Interviewer: We start with a nanobody modelled against transthyretin-like protein 1 from Caenorhabditis elegans.

The target sequence is: GKIGRLQSVAVSGQLNCLGKPAVGVRIDLMESDNNGEETGIIDDNDFMGYTYTDSAGFFNMSGSEVEISGIEPYVNIFHKCNDGLSPCQRQLRVDIPKSATASGPAPNETFSIGTLELSSRKVIGERRSCAYRNLTQTS

The starting nanobody is: QLQLVESGGGLVQAGGSMRLSCAASGSISGRAYGWHRQAPGKQRELVAAIFDGSTYYDDSVKGRFTISRDNTKNTVYLQMNSLKVEDTAVYYCARIFYYGPNDSHYWGQGTQVTVSS

A model of the two together, with the target as the first chain:
Amino acid sequence: GKIGRLQSVAVSGQLNCLGKPAVGVRIDLMESDNNGEETGIIDDNDFMGYTYTDSAGFFNMSGSEVEISGIEPYVNIFHKCNDGLSPCQRQLRVDIPKSATASGPAPNETFSIGTLELSSRKVIGERRSCAYRNLTQTS
Amino acid sequence: QLQLVESGGGLVQAGGSMRLSCAASGSISGRAYGWHRQAPGKQRELVAAIFDGSTYYDDSVKGRFTISRDNTKNTVYLQMNSLKVEDTAVYYCARIFYYGPNDSHYWGQGTQVTVSS
């Protein structure tokens, strides 16, 4: 097995676009393996699972990973809110605080990111991504 | 772990200019950084933020302030022009990792900016 301790996290939230539920938005739960401080050294990021927002724009998910140090979880949100004719999707990273992590395979509580309006000018930290198109454009 | 040190504050005349610097102990690439300010009797507010090439500015400073970064020096800057007395505040640099109401940031100690008429 992997070296380290089994650690877990659960996260939930609600996504809106222009005041309406952002439905079917892909959410990836990730773990950043920070081999140092915030030095920019290559992270060995682990994929811990995925989900999609429901008809009310809600998501709820959890994941676990075996790590020597404490896990540094985050979600990637892949969306096209207010995106016009731009290709592919906007990828937004939302970090999860370490205080939301737990030892063992299941956390005691779910960390809520609250309600996030994806069209807000304050939403910064996005990249353009073609990894998860909602529909296969070539098929 | 992450350490942020602000510098460049001080006293300046209204209409003047000032540049704040935020030196990070590690790489700033791939993360969002911002400047917040807290005036006496007010809550701390986000003034400007930068991620890669994307920027955000509060309406009260748009057109007057410019946020920038130098990845080789691991430093984030806030250029403040056409300063007004109402810009007087302690300015804090932060790594931004959530945009919700309960932001959990790594904060510096802050640098005082005082704008006199």

How does it sit?

Designer: Its CDR3 loop lies along a target strand, with binder Phe97 hydrogen bonded, backbone to backbone, to target Asp95. Binder Tyr98 rests on target Val94 and Ile113, and binder Arg31 forms a salt bridge with target Asp95. Binder Tyr99 and CDR2, including Phe51 and Tyr56, meet the target loop running from Arg121 to Glu126. Numbering is sequential along each chain, with no antibody scheme. All structures and binding effects here are computed, not measured.

Interviewer: Each round modifies the template, the best design so far. What comes of Arg31Glu + Phe97Tyr?

Designer: The pair is predicted to destabilize the complex severely. No reliable placement emerges, so contacts cannot explain the loss. Glutamate could be repelled by target Asp95, the old arginine's partner, but either substitution may be responsible.

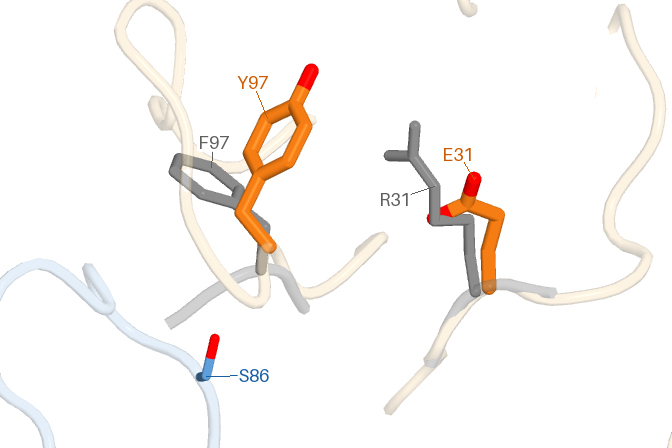
Arg31Glu + Phe97Tyr, with the old binder laid onto the new pose, old side chains gray, new ones orange and target Ser86 blue. Dashes in these pictures mark polar contacts in a single prediction; some don't hold up in repeat predictions, and the text doesn't count them.

Interviewer: And Gly26Leu + Tyr99Asp?

Designer: The predicted effect is strongly negative, and the binding position is again uncertain. Binder Gly26 has no stable contact in the template, whereas Tyr99 lies against target Lys122 and Ile124. Losing that ring is a plausible cause, though not an isolated one.

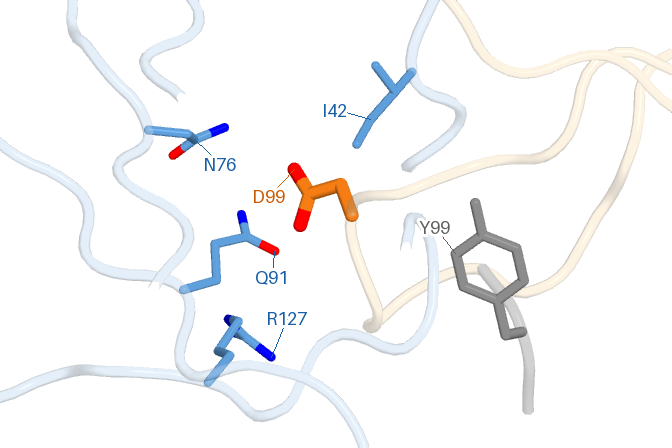
Tyr99Asp, with the old binder overlaid on the new pose, and target Ile42, Asn76, Gln91 and Arg127.

Interviewer: What about Phe97Leu alone?

Designer: The modelled interaction gets much stronger, and this becomes the template. Leucine keeps the backbone hydrogen bond and packing with target Asp95 and adds target Pro97. The nanobody shifts, bringing its Pro101 against target Gly114 and Thr115. A smaller, branched hydrophobic side chain seems to fit beside this strand better than a ring.

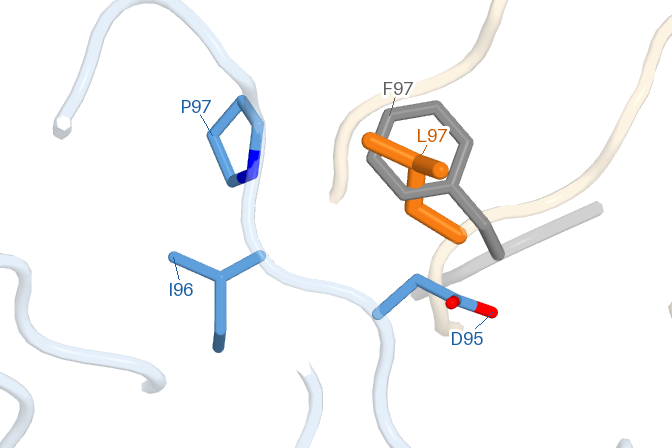
Phe97Leu beside target Asp95, Ile96 and Pro97.

Interviewer: How does Phe51Ala + Asp103Gly fare?

Designer: It is predicted to stabilize the complex slightly, and both substitutions carry forward. Binder residue 51 trades contact with target Gly125 and Glu126 for Ile124. As the pose adjusts, binder Ser54 hydrogen bonds to the backbone of target Gly125, binder Leu46 meets target Lys122, and binder His105 meets target Pro97. Alanine may let CDR2 settle closer, but binder residue 103 could contribute too, despite having no lasting contact in either form.

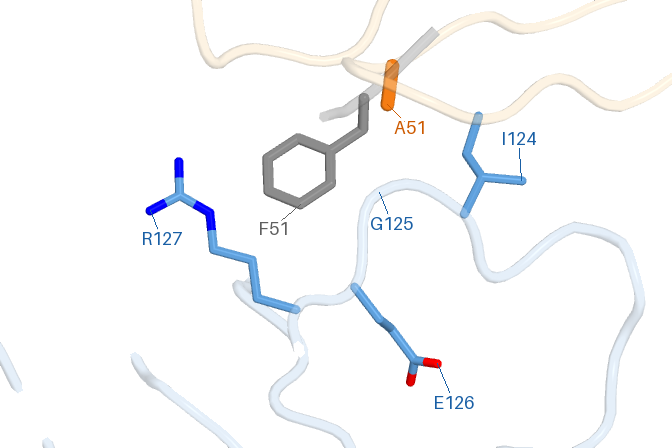
Phe51Ala with target Ile124, Gly125, Glu126 and Arg127.

Interviewer: What does Ser27Leu do?

Designer: The predicted effect is about neutral, so the template stays. Unlike serine, leucine engages the target, making backbone hydrogen bonds to its Gly36 and Glu37 and touching its Gly36 and Gly40. Added contacts need not improve a design.

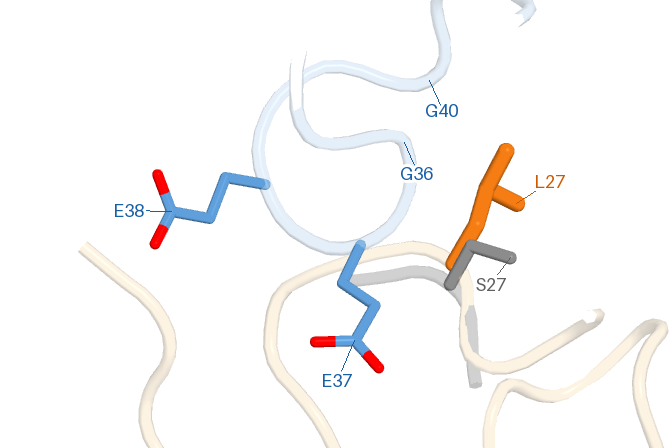
Ser27Leu with target Gly36, Glu37, Glu38 and Gly40.

Interviewer: And Tyr98Leu?

Designer: The modelled interaction gets weaker. Leucine still reaches target Phe111 and Ile113 but loses Val94, suggesting that it takes a broad ring to span this hydrophobic patch.

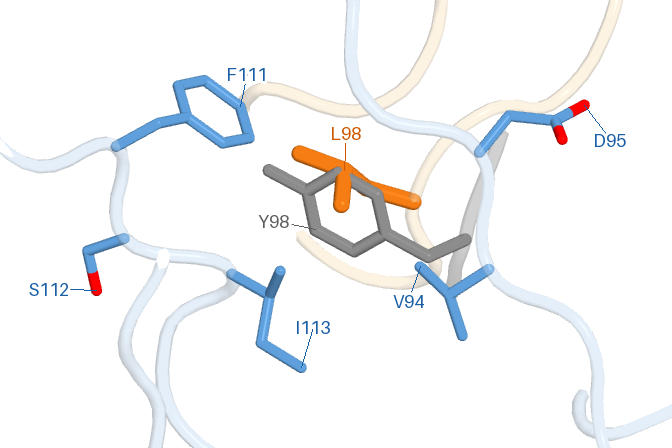
Tyr98Leu with target Val94, Phe111 and Ile113.

Interviewer: What happens with Tyr56Glu?

Designer: It is predicted to destabilize the complex greatly. Tyrosine lies against target Arg121 and Lys122. Glutamate makes a salt bridge with that lysine, but the pose shifts and binder Leu46, Ala51 and Ser54 lose their hold on the loop. Arginine and lysine have long hydrocarbon stems, and covering them apparently matters more here than pairing charges.

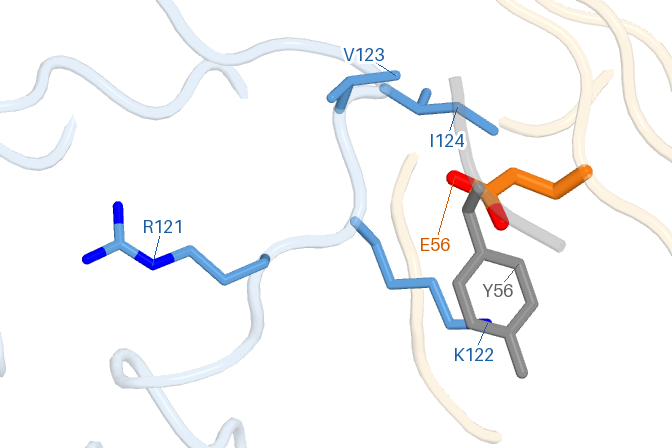
Tyr56Glu beside the target loop from Arg121 to Ile124.

Interviewer: How about Arg31Tyr?

Designer: The predicted effect is negative. In this template the arginine sits near target Arg93, a like charge, while tyrosine hydrogen bonds to target Glu72 and leans on Asp95. Those contacts do not explain the loss, although binder Leu46 also leaves target Lys122.

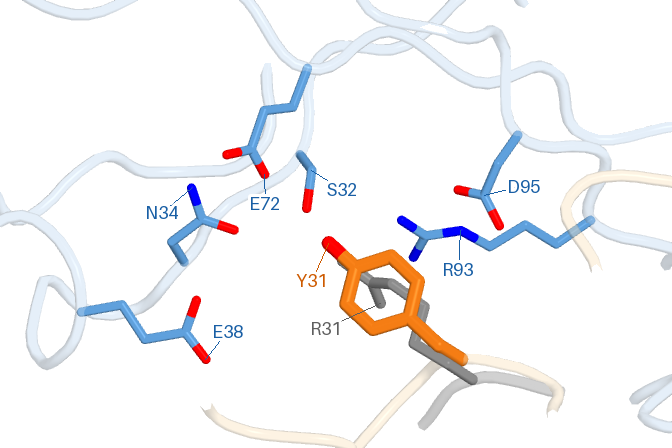
Arg31Tyr with target Glu72, Arg93 and Asp95.

Interviewer: And Ser54Glu?

Designer: The modelled interaction is essentially unchanged, and serine stays. Glutamate preserves the hydrogen bond to the backbone of target Gly125 and adds contact with Ile124, so the position seems to tolerate a longer polar side chain.

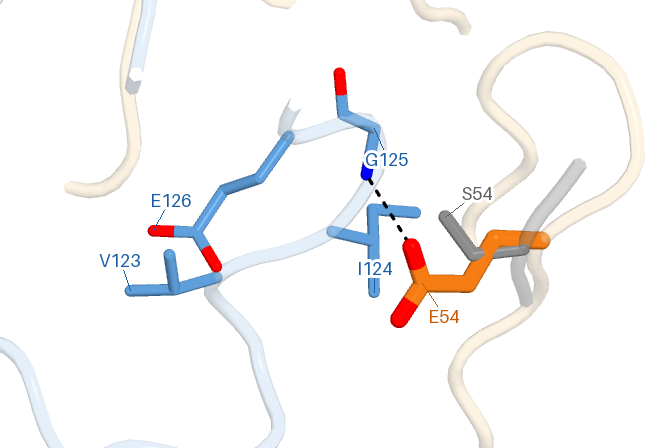
Ser54Glu with target Val123, Ile124, Gly125 and Glu126.

Interviewer: What follows from Tyr98Phe + Tyr99Met?

Designer: Together they are predicted to destabilize the complex slightly. Phenylalanine keeps target Val94, Phe111 and Ile113, and methionine keeps target Lys122. Binder Leu46 and Ser54 lose their loop contacts, but this round alone cannot separate the substitutions.

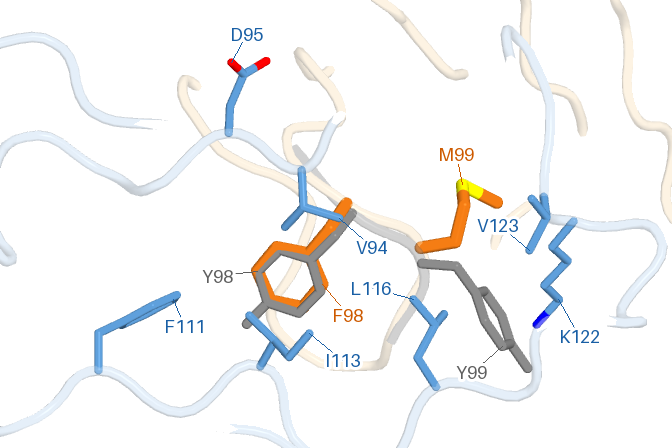
Tyr98Phe + Tyr99Met with target Val94, Phe111, Ile113 and Lys122.

Interviewer: What about Leu97Tyr?

Designer: The modelled interaction weakens. Tyrosine retains leucine's contacts and adds target Ile96, but binder His105 comes off target Pro97. As with the original phenylalanine, a ring may be too bulky for the best fit.

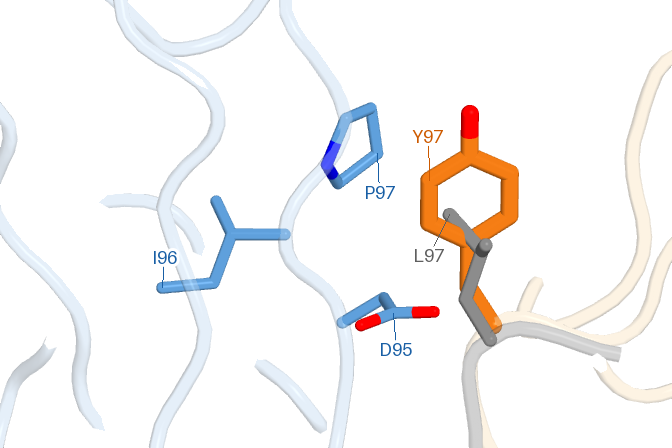
Leu97Tyr beside target Asp95, Ile96 and Pro97.

Interviewer: And Thr55Asn?

Designer: Predicted stability hardly moves, and the template stands. Either side chain only grazes target Ile124, so there is probably little to gain or lose.

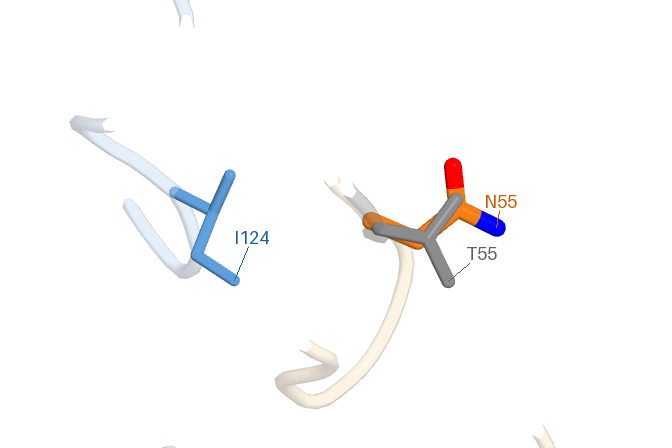
Thr55Asn near target Ile124.

Interviewer: How does Arg31Asp + Tyr99Ile turn out?

Designer: The predicted effect is heavily negative. The template has binder Arg31 near target Arg93 and binder Tyr99 on target Lys122, but the variant gives no trustworthy arrangement to compare. It echoes the earlier pairs that put an acid at binder position 31 or removed the ring at 99, without showing which change matters more.

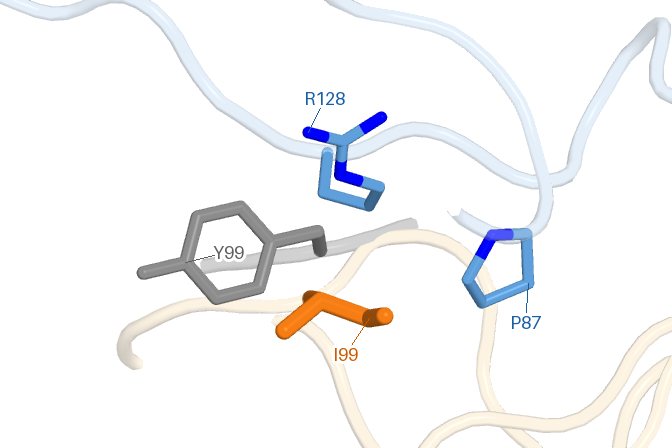
Tyr99Ile, with the old binder overlaid on the new pose, and target Pro87 and Arg128.

Interviewer: What does Ala51Leu + Tyr56Trp give?

Designer: A much weaker modelled interaction. Leucine extends from target Ile124 to Gly125, while tryptophan contacts target Lys122 and Ile124 and hydrogen bonds to the backbone of Arg121. However, the salt bridge from binder Asp59 to target Arg121 goes, along with the loop contacts of binder Leu46 and Ser54. The combined bulk may crowd out these neighbours.

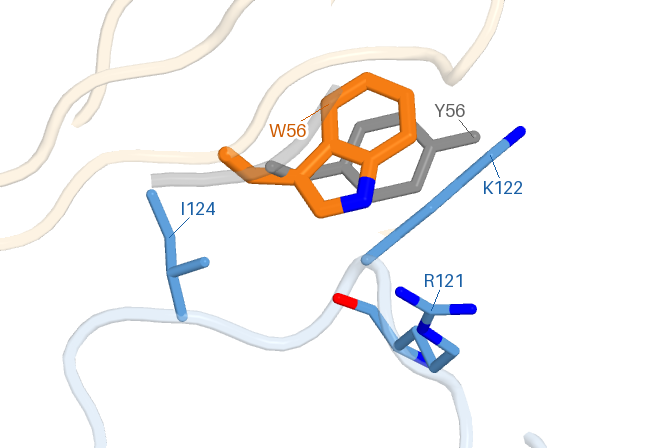
Tyr56Trp with target Arg121, Lys122 and Ile124.

Interviewer: And Tyr98Phe by itself?

Designer: The predicted effect is roughly neutral, so tyrosine stays. Phenylalanine covers the same target Val94, Phe111 and Ile113, implying that the ring matters and the hydroxyl is dispensable. This also points to Tyr99Met as the source of the earlier pair's slight loss.

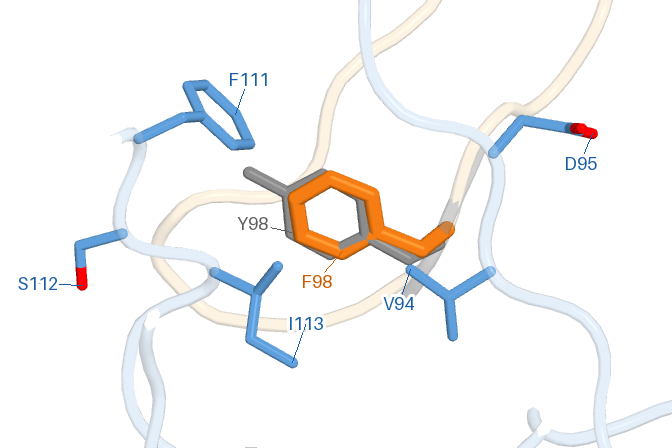
Tyr98Phe with target Val94, Phe111 and Ile113.

Interviewer: What about Ala51Ser + Tyr99Trp?

Designer: This pair is predicted to destabilize the complex. Serine still touches target Ile124, but tryptophan leaves target Lys122 for a patch including Leu92, Leu116 and Val123. The nanobody moves, and its Leu46 and Ser54 lose their loop contacts. Accommodating the larger ring may be costly, though serine could share the blame.

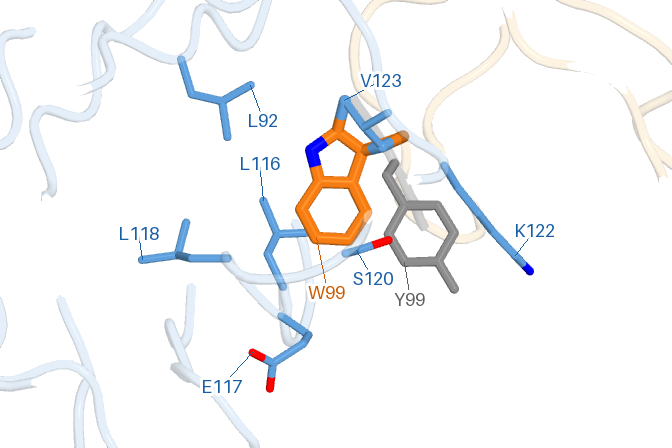
Tyr99Trp with target Leu92, Leu116, Lys122 and Val123.

Interviewer: How does Ala32Pro fare?

Designer: The modelled interaction gets stronger, making this the template. Neither alanine nor proline contacts the target consistently, so the effect looks indirect. Binder Arg31 regains its salt bridge with target Asp95, and binder Tyr99 gains a hydrogen bond to the backbone of target Ile124. Proline restricts backbone motion and may hold CDR1 in a helpful shape.

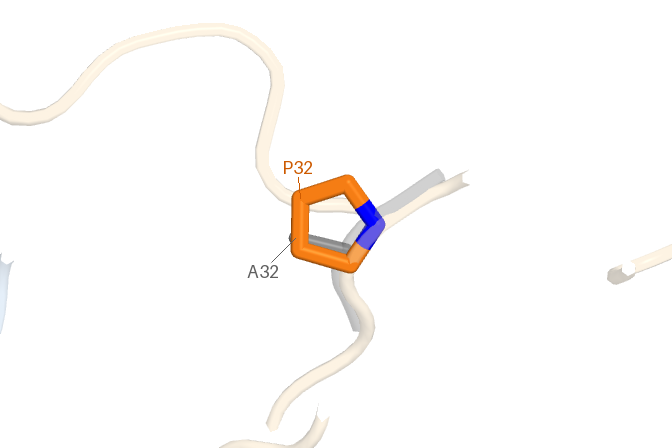
Ala32Pro, with no target residue close enough to draw.

Interviewer: And Thr55Tyr + Leu97Asn?

Designer: The predicted effect is probably negative, and neither is kept. Binder residue 55 still only brushes target Ile124. Asparagine hydrogen bonds to the backbone of target Asp95, but leucine's backbone pairing and its contact with target Pro97 are gone. In the shifted pose, binder Tyr98 leaves target Phe111 and Ile113. A polar residue may suit position 97 poorly, though the round does not isolate it.

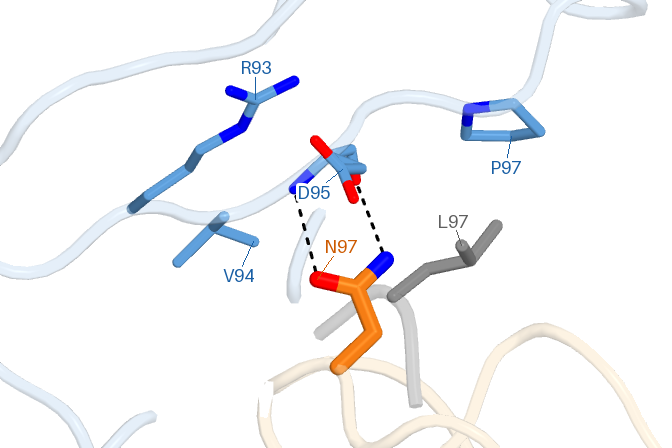
Leu97Asn with target Arg93, Val94, Asp95 and Pro97.

Interviewer: Which design comes out best overall?

Designer: The one carrying Ala32Pro + Phe51Ala + Phe97Leu + Asp103Gly. Its interface is confidently modelled, and the predicted interaction is much stronger than at the start.

Its sequence is: QLQLVESGGGLVQAGGSMRLSCAASGSISGRPYGWHRQAPGKQRELVAAIADGSTYYDDSVKGRFTISRDNTKNTVYLQMNSLKVEDTAVYYCARILYYGPNGSHYWGQGTQVTVSS

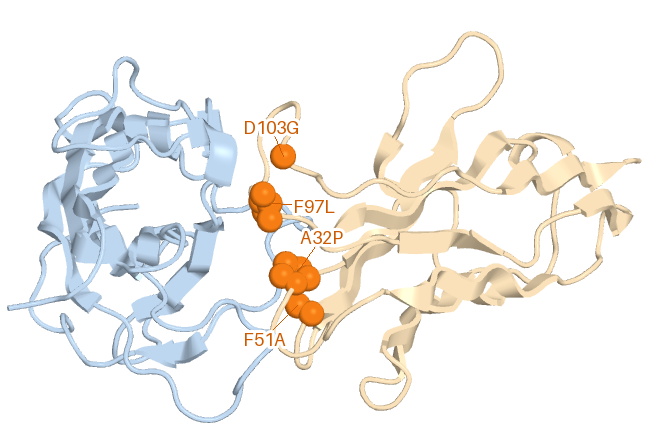
The whole final complex, with the target pale blue, the binder pale orange and side chains that differ from the start as orange spheres.

Interviewer: So what does this target want from a binder?

Designer: The predictions favor holding two neighbouring surfaces at once. At the strand, they favor a compact hydrophobic leucine at binder position 97, pairing backbones with target Asp95 and touching target Pro97. Binder position 98 does best with tyrosine or phenylalanine across target Val94, Phe111 and Ile113. In CDR1, they prefer Arg31, bridging to target Asp95, with proline beside it.

At the target loop, they favor binder Tyr56 against target Arg121 and Lys122, and binder Tyr99 against target Leu116, Lys122 and Val123. A small residue at binder position 51 and a hydrogen bonding one at 54 appear to suit target Ile124 and Gly125, with support from framework Leu46 and Asp59.

The predictions argue against rings at binder position 97, losing the ring at 98, and trading Tyr56 for a salt bridge. Paired substitutions also cast doubt on acids at 31, replacements for Tyr99, asparagine at 97, and added bulk at 51 and 56 together. New contacts seem to be worth little when they cost the existing hold on the loop.